Nanobody edits against a peptidyl-prolyl cis-trans isomerase

The target was a peptidyl-prolyl cis-trans isomerase, with the sequence: MSQVKENNTVKVNYTGKLSDGQIFDSSEGREPLEFTLGQGQLIPGFEKGVLDMKLNEKKTITIPKEEAYGEIHEQLKQEVNKADLPQDMKPEVGMGLVSKSPEGQERNLRVIEVKEDSIVVDGNHPLAGKDLIFDLEVVEIKDAEVAK

The starting nanobody, numbered sequentially along its chain, was: QVQLVESGGGLVQAGDSLRLSCAASGRGFSTQSMGWFRQALGKEREFVAVIFSIGGSTYYTDSVKGRFTISRDNAKNTVYLQMNSLKPEDTAVYYCARYRPLRNYPFLDPKAYDYWGQGTQVTVSS

Folding the sequences together gives this model.
């Protein structure tokens, strides 16, 4: 019986959930997710979970945060003086900012607190600090392409 | 097959407002994070805003902060972009897209998105 191996291209149905059952992503209403293992295009824990699955196998995996979006980093929470904000900005809790560093890298920050003279922003990914649970189904396995 | 269809674009004057809509077909809309990108003539497609399915968190590029609001109506399978105080610099084709959290790309990067609409033109004259 064929099993998923490195360099295979596969099609996978999935439902991604948090530990409380909230669904954060699903292939429902979309074509199955197609990808080739070993290319680093997906989060590492997902690729590991699909490895060695058989065609039509259904499996539930838990991806630890280290193999997903990582830990929450408190150092990515920063206090910013309101005097340093654009003059027209009215900061509100929940407001997200995307800014560029001097090197041109884009950064995402979310306002988590508004104080009298400052705000607190959080640069963590929304899924940081969370273990991810996936219900998986392999629906197609294709061997590695010789020309590619 | 899922399709995303943008509407609500047009020609407006600086300072005007427009509301863009993106209708999604298929199931599972309420569990999907949705974004808006734009592409001005001769430029790369750039991130405008995203709304996440969990928690309803939103993020906006700096140039639209305070002027644009992304929202969603899960009952209608629709995401919106309310654009106020439009400027000539906002002139672009606006695209709706679905974010795929599994991809190893930031949500600011178009490569993190798997389904795209056809786009709707917004032209802001001075």
């Amino acid at each position: 019986m064929s099993q998923v191996k490195e360099n295979n291209t596969v099609k996978v149905n999935y439902t991604g959930k948090l530990s409380d059952g909230q669904i954060f992503d699903s292939s429902e209403g979309r074509e199955p997710l197609e990808f080739t293992l070993g290319q680093g295009q997906l989060i590492p824990g997902f690729e590991k979970g699909v490895l060695d699955m058989k065609l039509n196998e259904k499996k539930t995996i838990t991806i630890p945060k280290e193999e997903a979006y990582g830990e929450i980093h408190e150092q990515l929470k920063q206090e910013v003086n309101k005097a340093d904000l654009p003059q027209d900005m009215k900061p509100e809790v929940g407001m997200g900012l995307v800014s560029k560093s001097p090197e041109g890298q884009e950064r995402n920050l979310r306002v988590i607190e508004v104080k009298e003279d400052s705000i607190v922003v959080d640069g963590n990914h929304p899924l940081a600090g969370k273990d991810l649970i996936f219900d998986l189904e392999v629906v197609e396995i294709k061997d590695a392409e010789v020309a590619k | 097959q899922v399709q995303l269809v943008e509407s609500g674009g047009g020609l407006v004057q600086a300072g005007d407002s427009l509301r863009l809509s993106c209708a999604a077909s298929g199931r599972g809309f309420s569990t999907q994070s949705m974004g808006w990108f734009r592409q001005a003539l001769g430029k790369e497609r750039e991130f405008v805003a995203v709304i996440f399915s969990i928690g309803g968190s939103t993020y906006y590029t700096d140039s639209v902060k305070g002027r644009f609001t992304i929202s969603r109506d899960n009952a209608k399978n629709t995401v919106y972009l309310q654009m106020n105080s439009l400027k000539p610099e906002d002139t672009a084709v606006y695209y709706c897209a679905r974010y795929r959290p599994l991809r190893n790309y930031p949500f600011l990067d178009p490569k993190a998105y798997d389904y795209w609409g056809q786009g709707t033109q917004v032209t802001v004259s001075s």

All structures and binding effects described here were inferred by computation, and none was observed in an experiment.

The first mutant put T31L and R100G into the starting design, which served as the template, and predicted binding dropped. In the template, T31 of CDR1 had rested on the target's I23, while R100 of CDR3 lay against the target's L33, near the like-charged R30. The mutant could not be placed on the target with confidence. Glycine may have cost packing and loosened the loop, but the leucine could also have been responsible.

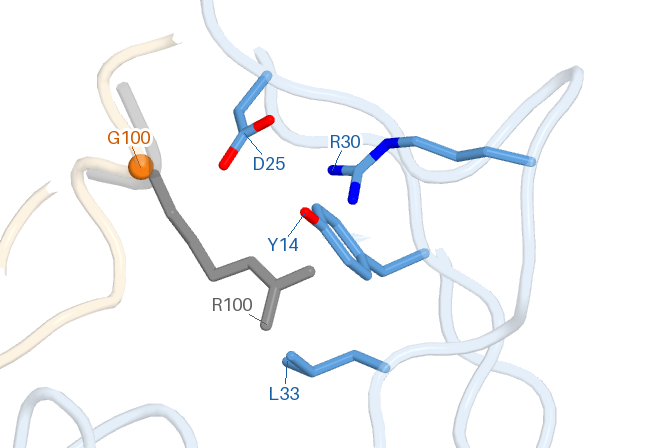
The binder's R100G edit is shown with target residues Y14, D25, R30 and L33, with the old side chain in gray, the new one in orange and the target's residues in blue. Here and below, any dashes link polar atoms that lie close in one sampled model; the text follows the consensus of the predictions, so the two can differ.

The T58L and L102M mutant, set against the template, was predicted to be a roughly equivalent binder. Position 58 in CDR2 bonded to the target's G96 backbone to backbone, which leucine did just as threonine had. In CDR3, L102 had sat in a hydrophobic pocket formed by the target's Y14, I43, F46 and F134. Methionine gave up F46 and F134, picked up L33 and kept the backbone hydrogen bond to I43, so the pocket appeared to tolerate another sizeable nonpolar side chain.

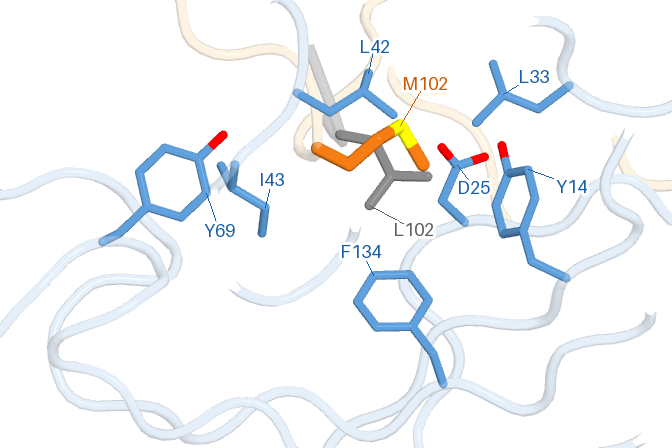
The binder's L102M edit is shown with target residues Y14, D25, L33, L42, I43, Y69 and F134.

The predicted effect of L102G with F107I was to reduce target engagement. Glycine left no side chain for the pocket, and isoleucine replaced the CDR3 ring that had touched the target's N108. No reliable pose emerged. An empty pocket was a plausible cause, although the edits were not tested separately.

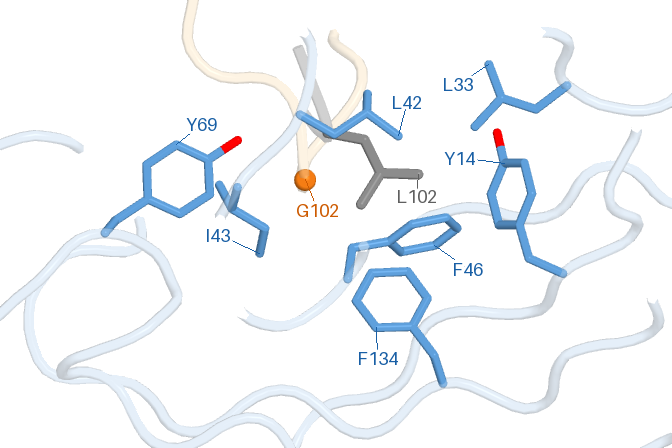
The binder's L102G edit is shown with target residues Y14, L33, L42, I43, F46, Y69 and F134.

Between the T58D and P101L mutant and the template, the mutant was expected to bind more weakly. P101 had fitted against the target's F24 and D25, with its backbone hydrogen-bonded to Y69. Proline restricts the backbone, and losing it may have unsettled the neighboring pocket residue. Aspartate at 58 also put a charge beside the pairing with the target's G96. The mutant's pose was too uncertain to test either idea.

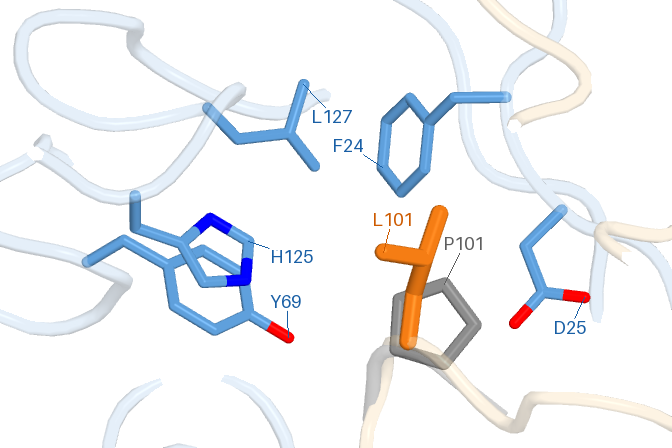
The binder's P101L edit is shown with target residues F24, D25, Y69, H125 and L127.

Under R27K and Y99L, the modeled interface became weaker. R27 in CDR1 had formed a salt bridge with the target's E28, and Y99 in CDR3 had hydrogen-bonded to the target's H125. Lysine preserved the charge, whereas leucine had no side-chain group able to make a hydrogen bond. Without a dependable model of the complex, the cause stayed open.

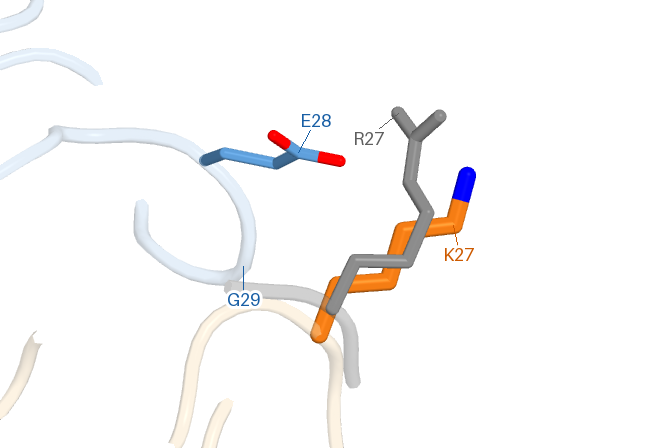
The binder's R27K edit is shown with target residues E28 and G29.

When F52N and Y115P were modeled, the complex was destabilized. F52 in CDR2 had lain against the target's P126, a favorable type of pairing between an aromatic ring and proline. Y115 at the end of CDR3 had leaned on the target's R30 and bonded to the backbone of E31. Both rings were removed, and proline may also have strained the loop. No convincing binding position was found.

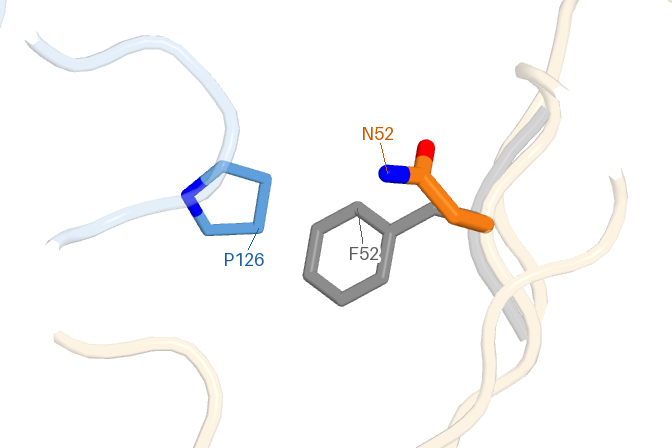
The binder's F52N edit is shown with the target's P126, with the mutant laid onto the template's pose.

With L102I and L108Y, predicted binding rose sharply. I102 kept the target's Y14, F46 and F134 and the backbone bond to I43. It traded packing against I43 for L33 and L42, and added a backbone hydrogen bond to Y69. Further along CDR3, L108 had touched the target's V98 and E106. Tyrosine kept both, reached R107 and N108, and hydrogen-bonded to the backbone of E106. The gain probably reflected a better pocket fit, the larger polar-tipped ring, or both. This mutant became the template.

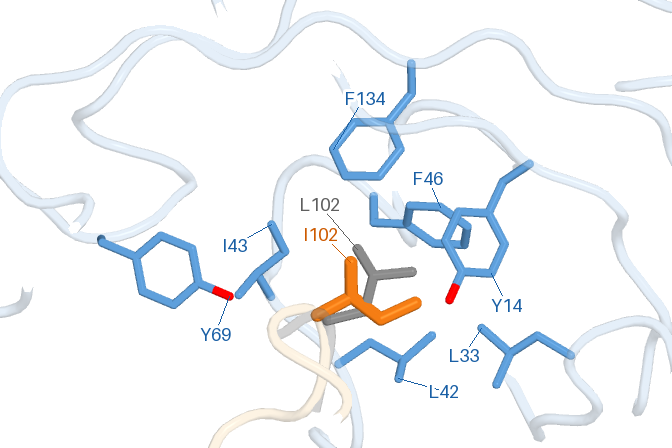
The binder's L102I edit is shown with target residues Y14, L33, L42, I43, F46, Y69 and F134.

The R103V and F107D mutant was predicted to be a much weaker binder than the new template. R103 had only grazed the target's Q41, L42 and I43, and valine settled against L42. F107, however, had by now covered the target's V98, N108 and P126, and aspartate offered only a hydrogen bond to N108. Replacing a ring with a charge on this largely nonpolar patch seemed the likelier source of the loss.

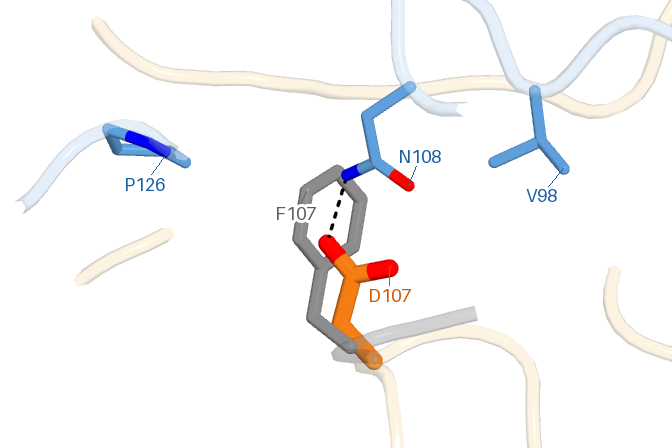
The binder's F107D edit is shown with target residues V98, N108 and P126.

For S33K with Y115L, computed engagement fell far below the template's. S33 in CDR1 had made no lasting contact, and Y115 now only brushed the target's R30 and E31. The mutant had no trustworthy pose, and those faint contacts did not explain so large a drop. A long, charged lysine may have lacked room where serine had fitted.

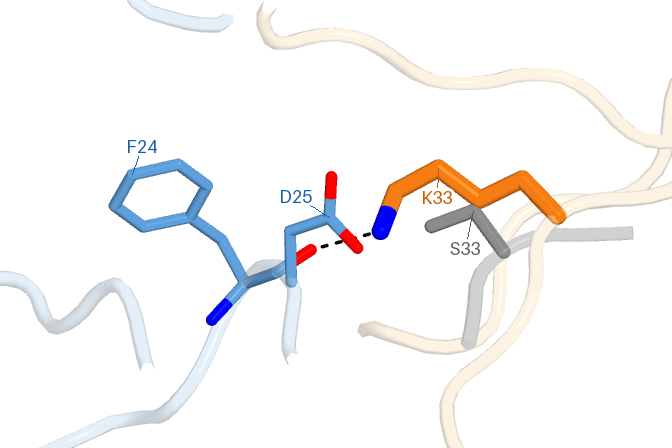
The binder's S33K edit is shown with target residues F24 and D25.

Next came I54V and S57I, both in CDR2, and this mutant was expected to bind more tightly than the template. Valine kept the target's L18, Q22 and F24 while releasing I23. S57 had scarcely reached the target's R110, whereas isoleucine packed against P126, adding nonpolar cover to a residue already met by the binder's F52, Y59 and F107. Hydrogen bonds also appeared from the binder's S53, I102 and N104 to the target's I23, D25 and G40, respectively. Both edits were carried into the template.

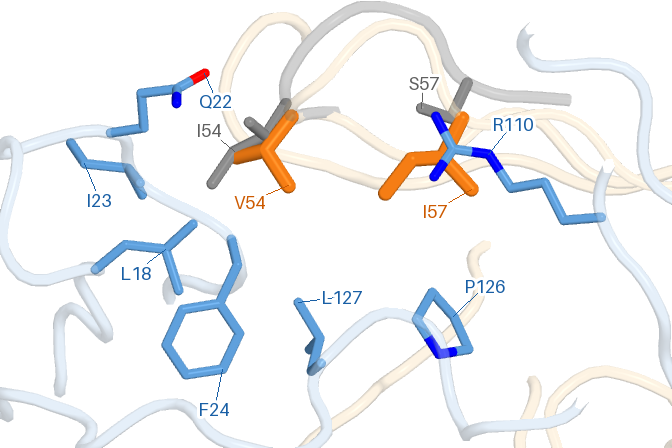
The binder's I54V and S57I edits are shown with target residues L18, Q22, I23, F24, R110, P126 and L127.

Under V54I and G56R, the predicted interface became neither clearly stronger nor weaker. The restored isoleucine met the same target residues as valine, L18, Q22 and F24. G56 had stood clear of the target, and arginine merely skimmed its G94. This suggested that either branched residue suited position 54 and that I57 had mattered more in the previous gain, though the accompanying arginine left some doubt. The template was kept.

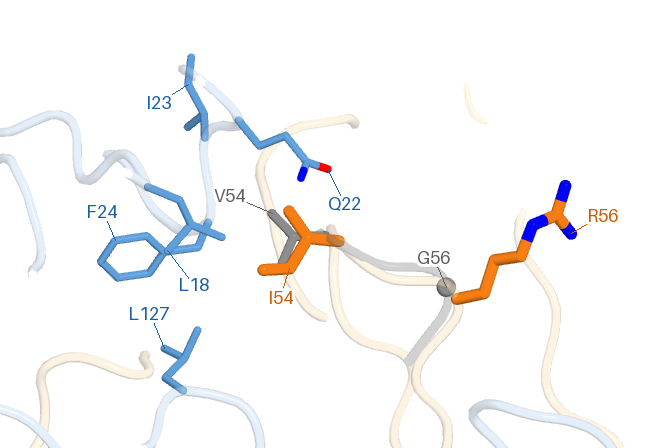
The binder's V54I and G56R edits are shown with target residues L18, Q22, I23, F24 and L127.

When Y59S and Y99F were modeled, the complex was greatly destabilized. Y59 in CDR2 had spread across the target's G96, L97, V98, N108, R110 and P126, a surface far beyond the reach of serine. Y99 had been only marginally in touch with the target's H125 and lost just its hydroxyl. The mutant could not be positioned reliably, but the missing ring at 59 was the more probable cause.

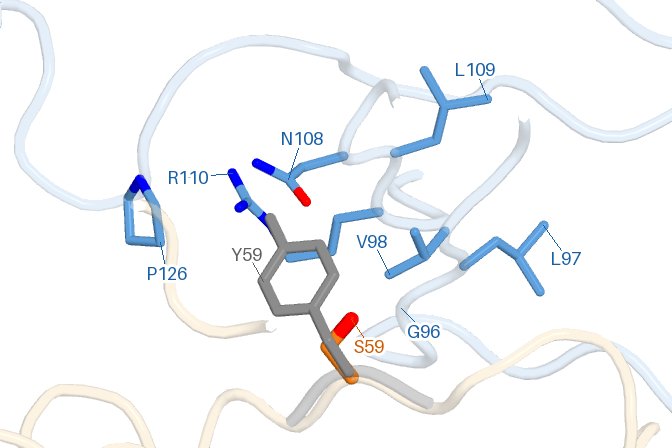
The binder's Y59S edit is shown with target residues G96, L97, V98, N108, L109, R110 and P126.

On trying G55L with I102V, binding dropped steeply in the model. Leucine at 55 in CDR2 hardly touched the target's Q22, like the glycine before it. Valine, a carbon shorter than isoleucine, kept the target's F46 and F134 and met L42, but lost Y14, L33 and the backbone bond to D25. The pose shifted, and the binder's F47 came away from the target's V98. An underfilled pocket could have explained this, as could the loss of glycine's flexibility.

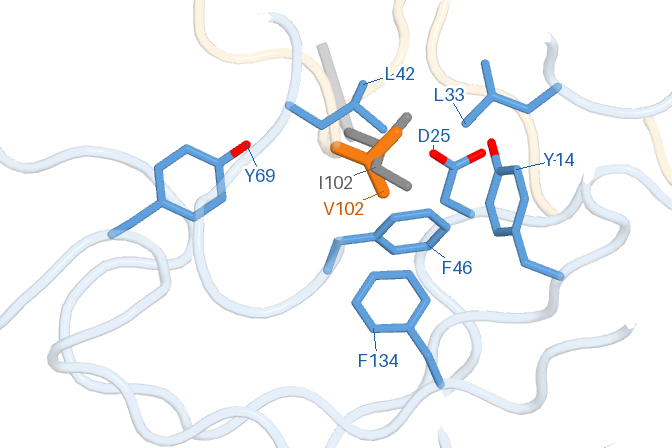
The binder's I102V edit is shown with target residues Y14, D25, L33, L42, F46, Y69 and F134.

The G28P and G55P mutant was a predicted match for the template and did not replace it. In CDR1, position 28 lost a faint contact with the target's E28, while position 55 stayed at the fringe of the target's Q22. Neither glycine seemed essential. Tolerance of rigid proline at 55 also pointed toward V102 as the previous mutant's problem, without proving it.

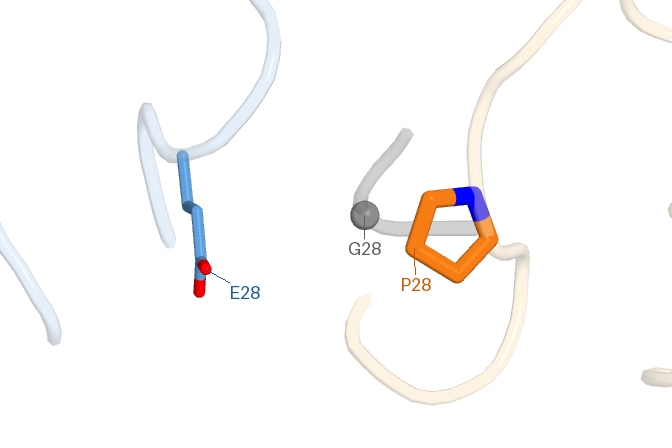
The binder's G28P edit is shown with the target's E28.

The computed effect of S53W with G55T was weaker engagement. S53 in CDR2 had hydrogen-bonded to the backbone of the target's I23 and F24. Tryptophan lost those bonds and made only glancing contact with I23, and threonine at 55 made no steady contact. The binder's I57 also left the target's P126. Position 53 appeared to need a small polar group that could approach the target's backbone.

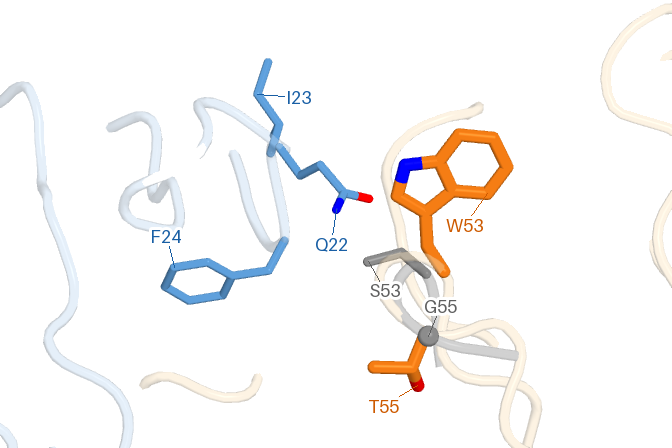
The binder's S53W and G55T edits are shown with target residues Q22, I23 and F24.

Compared with the template, the I102L and R103H mutant was predicted to bind less tightly. Histidine, like arginine, stayed on the margin of the target's Q41 and L42. Leucine returned to its original pocket contacts, regaining packing on the target's I43 but losing L33 and the backbone bond to D25. In CDR2, S53 lost its bond to the target's I23, and I57 its contact with P126. The branching of residue 102 may therefore have influenced how the whole binder was seated.

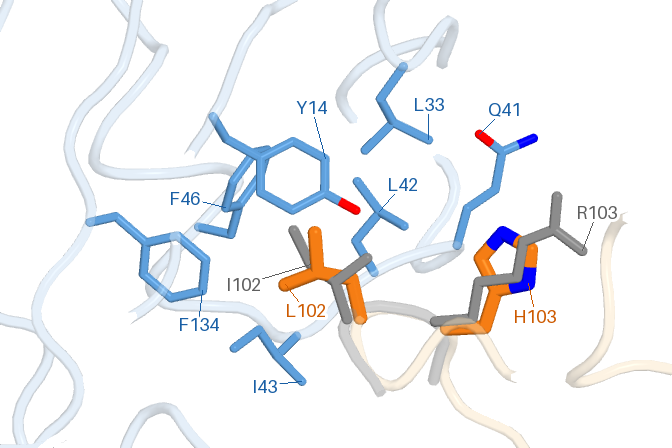
The binder's I102L and R103H edits are shown with target residues Y14, L33, Q41, L42, I43, F46 and F134.

Under G56D and P101D, the modeled interface became much weaker. Position 56 remained out of contact. D101 kept proline's contacts with the target's F24, D25 and Y69 and added a backbone bond to D25, but it placed a negative charge beside that same aspartate. Repulsion may have compounded the loss of proline's rigidity, which the earlier P101L mutant had also lacked. A regained salt bridge from the binder's R27 to the target's E28 did not compensate.

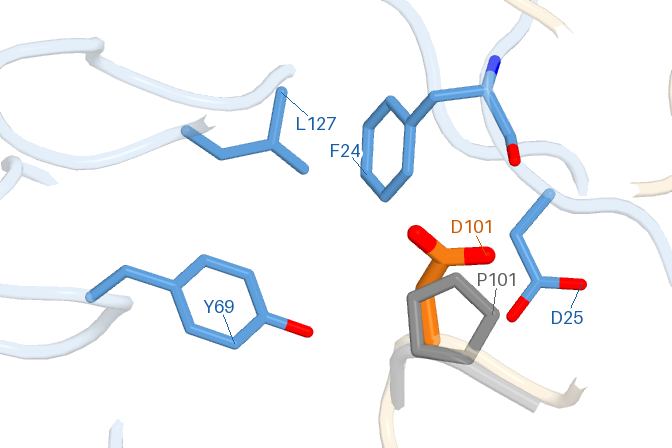
The binder's P101D edit is shown with target residues F24, D25, Y69 and L127.

When V54Q and I102L were modeled, the complex lost stability. The polar glutamine kept the target's Q22 and F24 but lost the nonpolar L18. Leucine again gave up the target's L33 and the D25 bond, and the same S53 and I57 contacts disappeared from the binder. That repetition alongside a different partner edit supported a preference for isoleucine at 102, although the reversion was never tested alone.

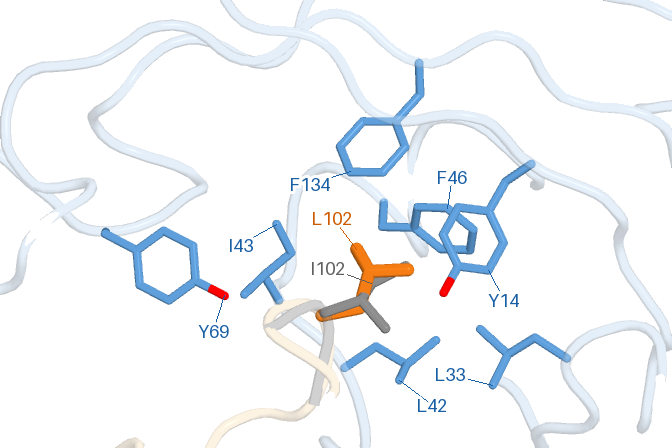
The binder's I102L edit is shown with target residues Y14, L33, L42, I43, F46, Y69 and F134.

The best design overall carried I54V, S57I, L102I and L108Y. It was predicted to bind far better than the starting nanobody, with moderate confidence in the modeled interface.

Its sequence was: QVQLVESGGGLVQAGDSLRLSCAASGRGFSTQSMGWFRQALGKEREFVAVIFSVGGITYYTDSVKGRFTISRDNAKNTVYLQMNSLKPEDTAVYYCARYRPIRNYPFYDPKAYDYWGQGTQVTVSS

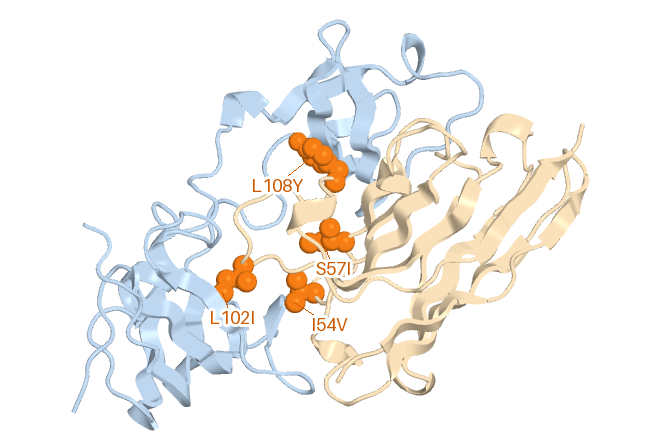
The whole final complex is shown with the target in pale blue, the binder in pale orange and the side chains that differ from the start as orange spheres.

The predictions favored a binder that filled the target's Y14, L33, F46 and F134 pocket with isoleucine at 102, preceded by proline at 101 and held by backbone bonds to the target's I43, D25 and Y69. They also favored broad cover of the target's V98, N108 and P126 region, supplied by aromatic rings at binder positions 52, 59, 107 and 108 and by isoleucine at 57. A small polar serine at 53 and valine or isoleucine at 54 suited the target's L18 and Q22 to F24 edge. Backbone pairing from the binder's 58, 60 and 62 to the target's G96 and V98 persisted in the best design, alongside salt bridges from the binder's R100 and D114 to the target's D25 and R30, respectively.

Binder positions 28, 55 and 56 accepted some substitutions without predicted benefit. Since edits always came in pairs, the cautions were inferences too: the predictions argued against shrinking residue 102, removing the rings at 52, 59 or 107, crowding 33 or 53, and replacing P101, especially with an acid beside the target's D25.